Engineer: A tryptophan lies among the strands of this site, beside a loop rich in glycine and proline. The target is a VOC family protein from a Candidatus Saccharibacteria bacterium: MLGESTIFATIAVSDIAAGKQFYGETLGLEQTDENPGGVTYTSGTGKLFVYQSPAAGKGQATCAAWNVGDIDAVVADLKQKGVVFEHYEGMPGEWDGDVLVIGNMKAGWFKDPDGNILSVGSTE

The starting minibinder is: GEKEKYLFGFYLLRDFLLTQAAANPKVAKRLKKIIKYADKVIELTEEEGADPKEMSKKLAKFIKEN

Here is the predicted structure of the unmutated complex.
Amino acid sequence: MLGESTIFATIAVSDIAAGKQFYGETLGLEQTDENPGGVTYTSGTGKLFVYQSPAAGKGQATCAAWNVGDIDAVVADLKQKGVVFEHYEGMPGEWDGDVLVIGNMKAGWFKDPDGNILSVGSTE
Amino acid sequence: GEKEKYLFGFYLLRDFLLTQAAANPKVAKRLKKIIKYADKVIELTEEEGADPKEMSKKLAKFIKEN
Repeated sequence: MLGESTIFATIAVSDIAAGKQFYGETLGLEQTDENPGGVTYTSGTGKLFVYQSPAAGKGQATCAAWNVGDIDAVVADLKQKGVVFEHYEGMPGEWDGDVLVIGNMKAGWFKDPDGNILSVGSTE
Repeated sequence: GEKEKYLFGFYLLRDFLLTQAAANPKVAKRLKKIIKYADKVIELTEEEGADPKEMSKKLAKFIKEN
């Protein structure tokens, strides 16, 4: 029943113009639809609905994550576009710049304008 | 404080491990074991006063060894 239906993720932002600048331009996600309250993006086979809400930015968990092939290249590209990656000194593992390395896994975290936590990760 | 800083890092790492397990079926069973250990580290740090720095080292070691 429910599991046969298409799902998409939703992210609340406080200012849709800033959200579009971040997700559309800075992150480079492709817009596929728009209405007055929000914008739908695709990323790989996934869909992300970014919408205006006064409840934006109130969570502290990662709200979206990308599994990437070459995390070092992705992180370098995003930094060049102005994304500031978070650095957590107490986190298990070893930081190689803004990329956490732990075992054969790598991860990076960053925030959107409302403080929504986003991540990129890879496993080899 | 220092405890809360470490706990935040532990939660984000746990989120990452869950995401990797979901995205990578080949490693999901291995990561489930690691996630269980991370949950124990969080519990010990948050509720039982374990030294967060030592818990971080133990979690890092466990991940490298598993």

Analyst: Every structure and outcome here is computed, not measured. Edited residues are the binder's, and their partners are the target's. Each trial is compared with the template, the best design so far.

Engineer: First come phenylalanine 16 to glutamine, arginine 30 to glutamate and alanine 60 to methionine. Phe16 rests against target Met105, Lys106, Ala107 and Gly121, Arg30 grazes Asn104, and Ala60 meets Pro92. The predicted effect on binding?

Analyst: Negative. No reliable complex emerges. Glutamine may be too polar for that patch, though any edit could be responsible.

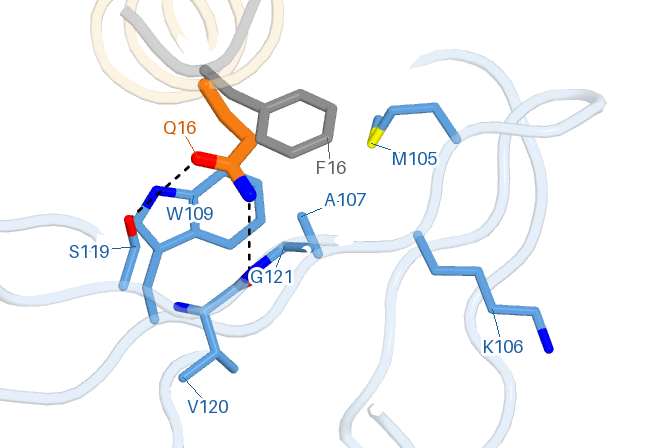
Phenylalanine 16 to glutamine near Met105 and Ala107, with old side chains gray, new ones orange and target residues blue. These views use one predicted model apiece and draw its polar contacts as dashes; only those that persist from model to model count as bonds in the text.

Engineer: Could phenylalanine 8 to tyrosine, phenylalanine 10 to glutamine and leucine 13 to histidine boost binding? The originals touch Tyr88, Pro92, and Pro92 plus Ile102, respectively.

Analyst: No, predicted binding stays about level. Tyr8 and His13 hydrogen-bond to the backbones of target Gln60 and Pro92, perhaps offsetting the packing lost at position 10.

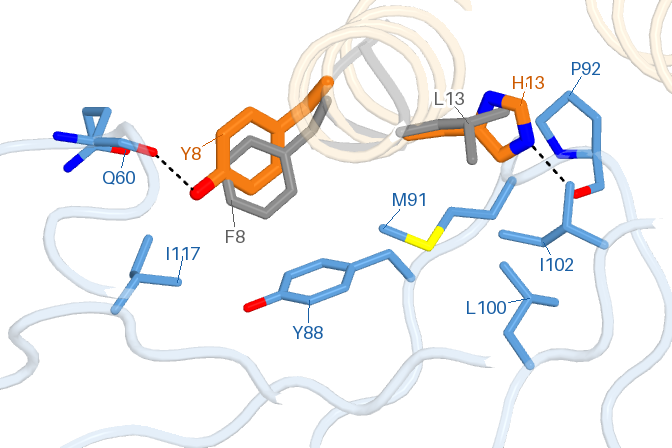
Leucine 13 to histidine and phenylalanine 8 to tyrosine, near Pro92 and Tyr88.

Engineer: Gly9, in the first helix, just brushes target Met91. Is glycine 9 to asparagine a gain or a loss?

Analyst: A large predicted gain, and the new template. Asn9 lies against Met91 and hydrogen-bonds to Glu89's backbone, probably anchoring the loop as glycine cannot.

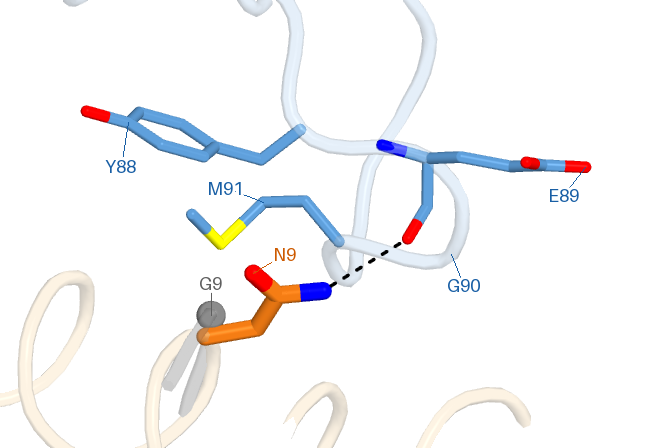
Glycine 9 to asparagine beside Glu89 and Met91.

Engineer: What about lysine 5 to arginine, tyrosine 6 to glycine and asparagine 9 to aspartate? Besides Asn9's loop contacts, Lys5 forms a salt bridge with Glu89 and Tyr6 covers Gly90.

Analyst: The predicted effect is negative. Positions 5 and 6 disengage, and Asp9 bonds to Gly90's backbone instead. Its charge may also repel Glu89.

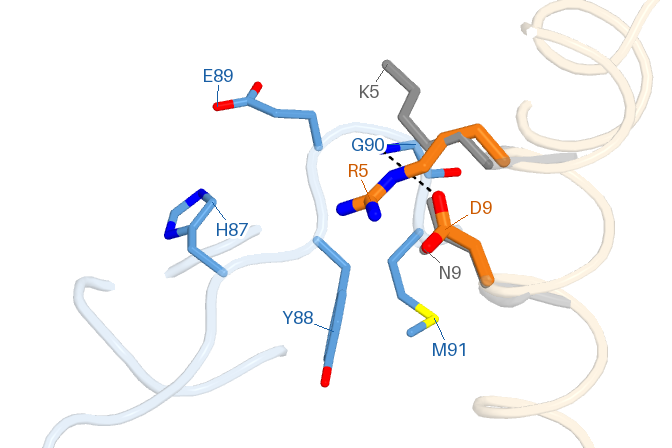
Asparagine 9 to aspartate and lysine 5 to arginine, near Glu89 and Gly90.

Engineer: Could leucine 12 to phenylalanine, phenylalanine 16 to isoleucine and leucine 59 to asparagine help? Leu12 nestles among target Tyr88, Met91 and Trp109, Phe16 now reaches Trp109 too, and Leu59 touches Pro92.

Analyst: No, predicted binding falls sharply, with no dependable pose. Reshaping neighboring hydrophobic contacts may spoil the fit.

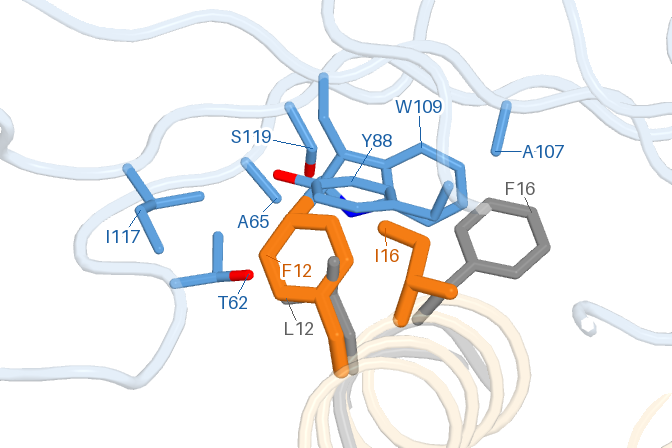
Phenylalanine 16 to isoleucine and leucine 12 to phenylalanine, near Tyr88 and Trp109.

Engineer: Now leucine 12 to phenylalanine comes with leucine 13 to phenylalanine and aspartate 15 to asparagine. The leucines line the hydrophobic patch, and Asp15 bonds to target Thr62's backbone. Gain or loss?

Analyst: A heavy predicted loss, with placement uncertain. Two added rings may crowd the interface.

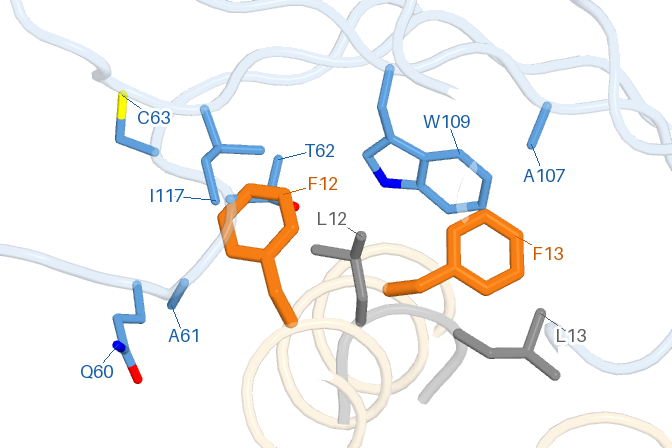
Leucines 12 and 13 to phenylalanine, overlaid on the template's pose near Thr62 and Trp109.

Engineer: And asparagine 9 to aspartate, leucine 12 to lysine and glutamine 20 to valine? Asn9 holds the loop, Leu12 meets Trp109, and Gln20 touches Met105 and hydrogen-bonds to Thr123.

Analyst: Strongly negative, with no convincing complex predicted. Lysine would bring charge into a greasy patch, and valine cannot supply glutamine's bonds.

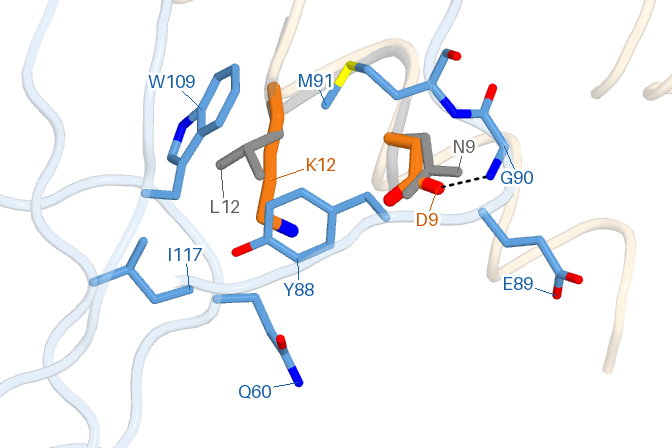
Asparagine 9 to aspartate and leucine 12 to lysine, near Glu89 and Trp109.

Engineer: Ser56, in the third helix, bonds to target Gly90's backbone. Could serine 56 to arginine boost binding?

Analyst: No, it is expected to reduce it. Arg56 bonds to the backbones of Met91 and Gly93, but Asp15 loses Thr62. The longer side chain may shift the binder.

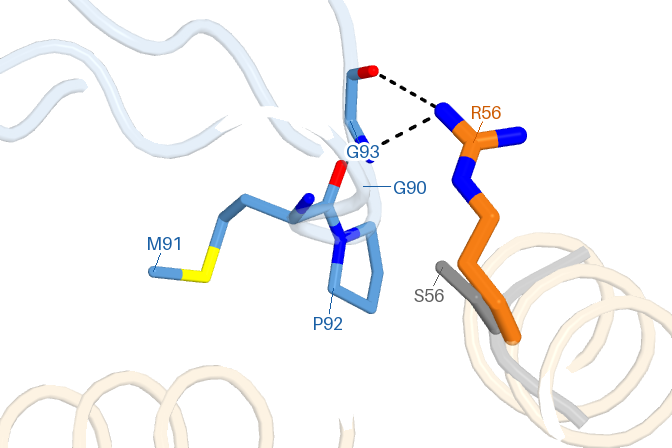
Serine 56 to arginine beside the Gly90 to Gly93 loop.

Engineer: Gain or loss for leucine 12 to phenylalanine, leucine 13 to alanine and glutamine 20 to valine? The originals' partners include Trp109, Ile102 and Thr123, respectively.

Analyst: A large predicted loss, without a trustworthy pose. Lost packing and hydrogen bonds could both contribute.

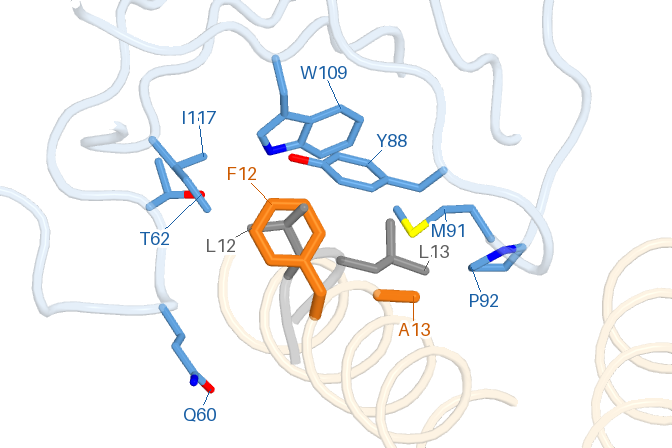
Leucine 12 to phenylalanine and leucine 13 to alanine, near Trp109 and Pro92.

Engineer: What is the effect of changing phenylalanines 8, 10 and 16 to leucine? Phe8 touches target Tyr88 and Ile117, Phe10 touches Pro92, and Phe16 spans Met105 to Ala107 plus Trp109.

Analyst: About neutral, as modelled. Leu8 moves to Gln60, Leu10 keeps Pro92, and Leu16 keeps Ala107 and Trp109. The rings seem dispensable if hydrophobic contact remains.

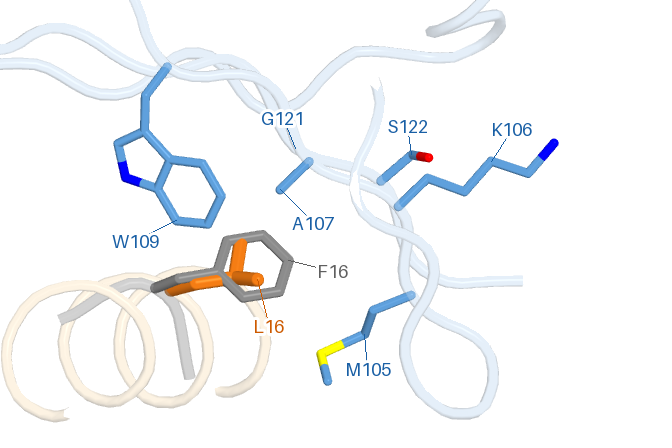
Phenylalanine 16 to leucine near Ala107 and Trp109.

Engineer: Could phenylalanine 10 to glycine, alanine 23 to phenylalanine and asparagine 24 to histidine help? Phe10 meets Pro92, Ala23 meets Asn67, and Asn24 skims Asn67 and Thr123.

Analyst: No, predicted binding drops. Phe23 keeps Asn67 and His24 bonds to it, but Gly10 leaves Pro92 and may destabilize the helix.

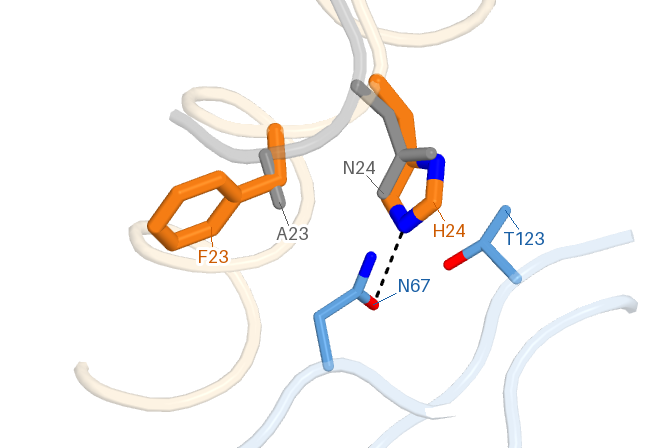
Asparagine 24 to histidine and alanine 23 to phenylalanine, near Asn67 and Thr123.

Engineer: Next are asparagine 24 to glutamine, alanine 60 to glycine and isoleucine 63 to leucine. Asn24 skims Thr123, Ala60 meets Pro92, and Ile63 meets Ile102. Gain or loss?

Analyst: A predicted loss. Gln24 bonds to Thr123 and Leu63 adds Pro92, but Gly60 hardly reaches the loop. Another helical glycine may be the cost.

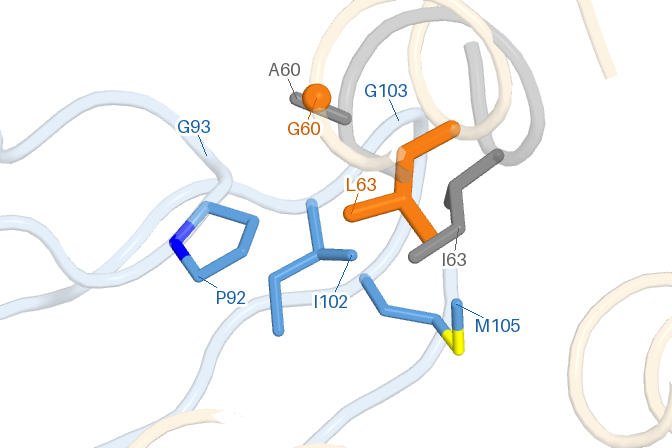
Isoleucine 63 to leucine and alanine 60 to glycine, near Pro92 and Ile102.

Engineer: And aspartate 15 to glutamate, leucine 17 to isoleucine and lysine 64 to glutamate? Asp15 bonds to Thr62's backbone, Leu17 touches Met105, and Lys64 has no stable partner.

Analyst: Predicted positive, so all three enter the template. Glu15 bonds to both backbone and side chain of Thr62, Ile17 keeps Met105, and Glu64 bonds to Gly103's backbone. The added bonds may explain it, though no edit is isolated.

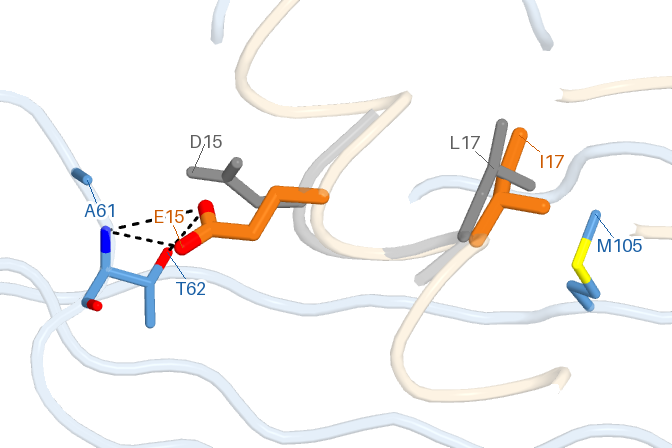
Aspartate 15 to glutamate and leucine 17 to isoleucine, near Thr62 and Met105.

Engineer: Could asparagine 24 to histidine help alone? This binder loop residue still only skims Asn67 and Thr123.

Analyst: No, computed binding stays about level. His24 rests on Thr123, apparently adding little.

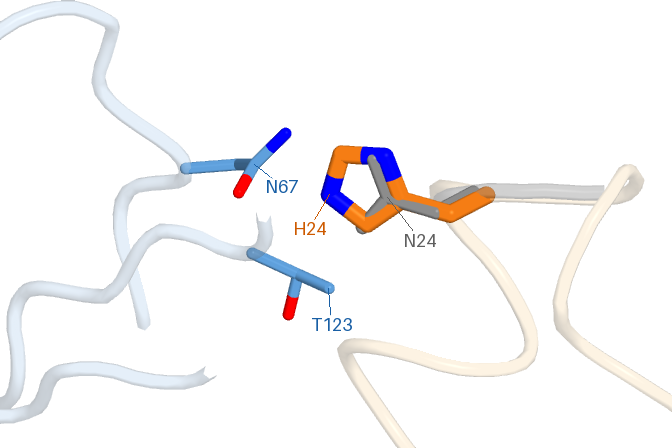
Asparagine 24 to histidine near Asn67 and Thr123.

Engineer: Gain or loss for leucine 12 to aspartate, glutamate 15 to lysine and phenylalanine 16 to tyrosine? Leu12 and Phe16 share target Trp109, and Glu15 holds Thr62.

Analyst: A steep predicted loss, with no credible pose. Burying a carboxylate and a hydroxyl is probably costly, and lysine cannot accept glutamate's hydrogen bonds.

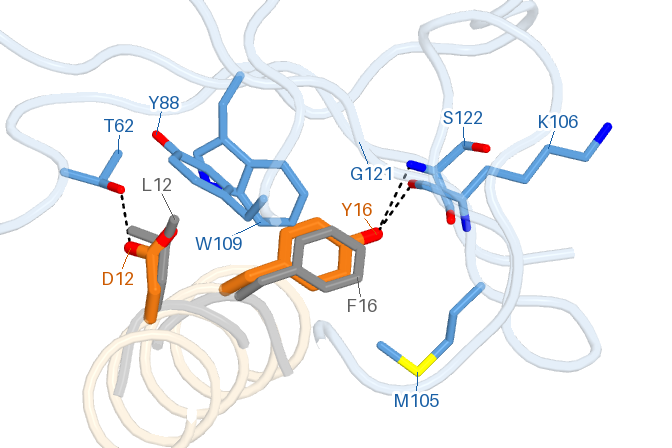
Phenylalanine 16 to tyrosine and leucine 12 to aspartate, near Tyr88 and Trp109.

Engineer: What about leucine 13 to tryptophan, serine 56 to glutamate and isoleucine 63 to tryptophan? Leu13 touches Met91, Pro92 and Ile102, Ser56 bonds to Gly90, and Ile63 meets Ile102.

Analyst: Strongly negative in the prediction. Trp13 keeps its partners and bonds to Pro92's backbone, but Glu56 and Trp63 disengage. The extra bulk may push the third helix away.

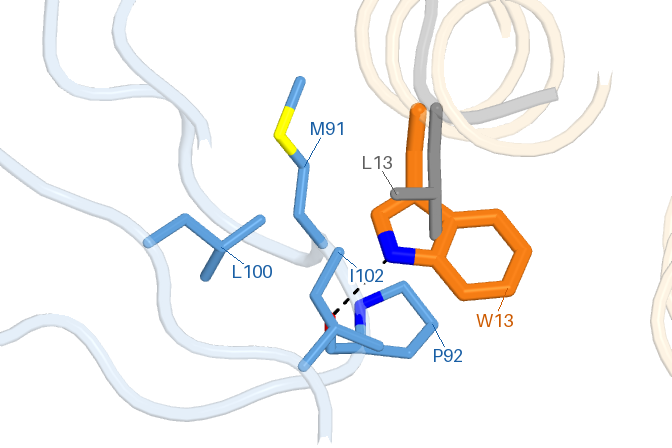
Leucine 13 to tryptophan near Pro92 and Ile102.

Engineer: Could phenylalanine 16 to methionine boost binding? The ring covers target Met105, Lys106, Ala107, Trp109 and Gly121.

Analyst: No, expected binding is about unchanged. Met16 keeps Met105, Ala107 and Trp109, while binder Gln20 adds bonds to Asn67 and Gly121. A flexible hydrophobic chain seems sufficient.

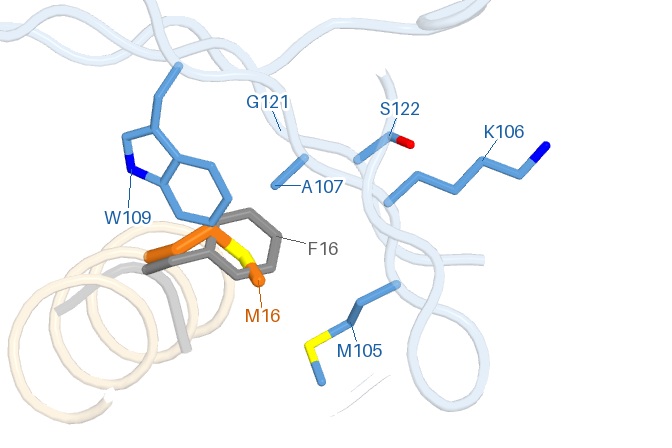
Phenylalanine 16 to methionine near Met105 and Trp109.

Engineer: Gain or loss for tyrosine 6 to histidine, phenylalanine 8 to tyrosine and leucine 13 to isoleucine? Tyr6 covers Gly90, Phe8 touches Gln60, Tyr88 and Ile117, and Leu13 meets Met91, Pro92 and Ile102.

Analyst: A predicted loss. His6 keeps Gly90 and Tyr8 bonds to Gln60's backbone, but Tyr8 loses Ile117 and Ile13 loses Pro92. Thinner packing may be why.

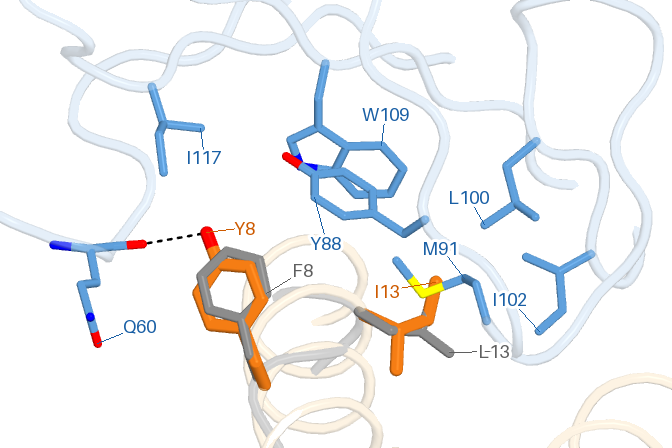
Leucine 13 to isoleucine and phenylalanine 8 to tyrosine, near Ile102 and Tyr88.

Engineer: And asparagine 24 to histidine, valine 27 to glutamine and glutamate 43 to tyrosine? Asn24 and Val27 graze target Thr123, Asn24 also Asn67, and Glu43 has no stable partner.

Analyst: Predicted positive, and all three are kept. His24 bonds to Asn67, Gln27 to Asn104 and Glu124's backbone, and binder Arg30 to Asn104. Tyr43 stays unengaged. Since His24 alone changes little, Gln27 plausibly contributes, but it is never isolated.

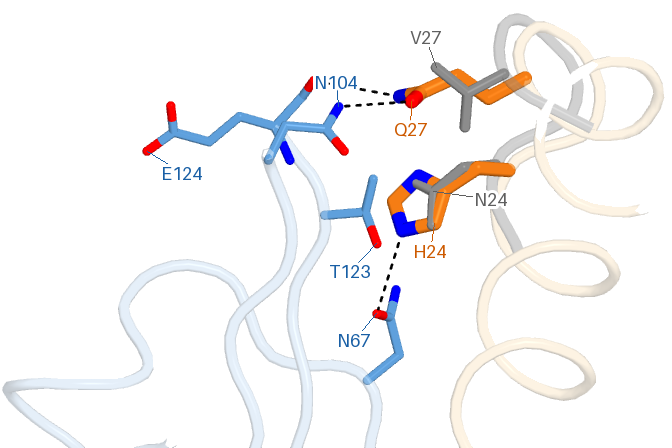
Valine 27 to glutamine and asparagine 24 to histidine, near Asn104, Glu124 and Asn67.

Engineer: Which design is best overall?

Analyst: That last one, predicted to bind far better than the start, with a confidently modelled interface: GEKEKYLFNFYLLREFILTQAAAHPKQAKRLKKIIKYADKVIYLTEEEGADPKEMSKKLAKFIEEN

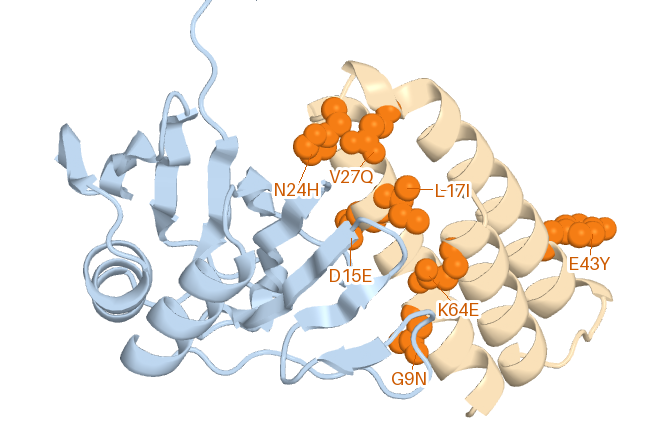
The final complex, with the target pale blue, the binder pale orange and changed side chains as orange spheres.

Engineer: So what does this target want?

Analyst: The predictions favor a hydrophobic face on the first helix: Leu12 against target Tyr88, Met91 and Trp109, Leu13 against Pro92 and Ile102, and phenylalanine or methionine at 16 over Ala107, with leucine also tolerated. Around it they favor hydrogen-bonding side chains: Asn9 to Glu89's backbone, the clearest single gain, Glu15 to Thr62, Gln20 to Thr123, Gln27 to Asn104, and a small Ser56 to Gly90.

They disfavor long charged residues at 56. From combined edits only, they also argue against replacing Leu12 with rings or charges, polar groups at 16, valine at 20, and glycine in the contacting helices.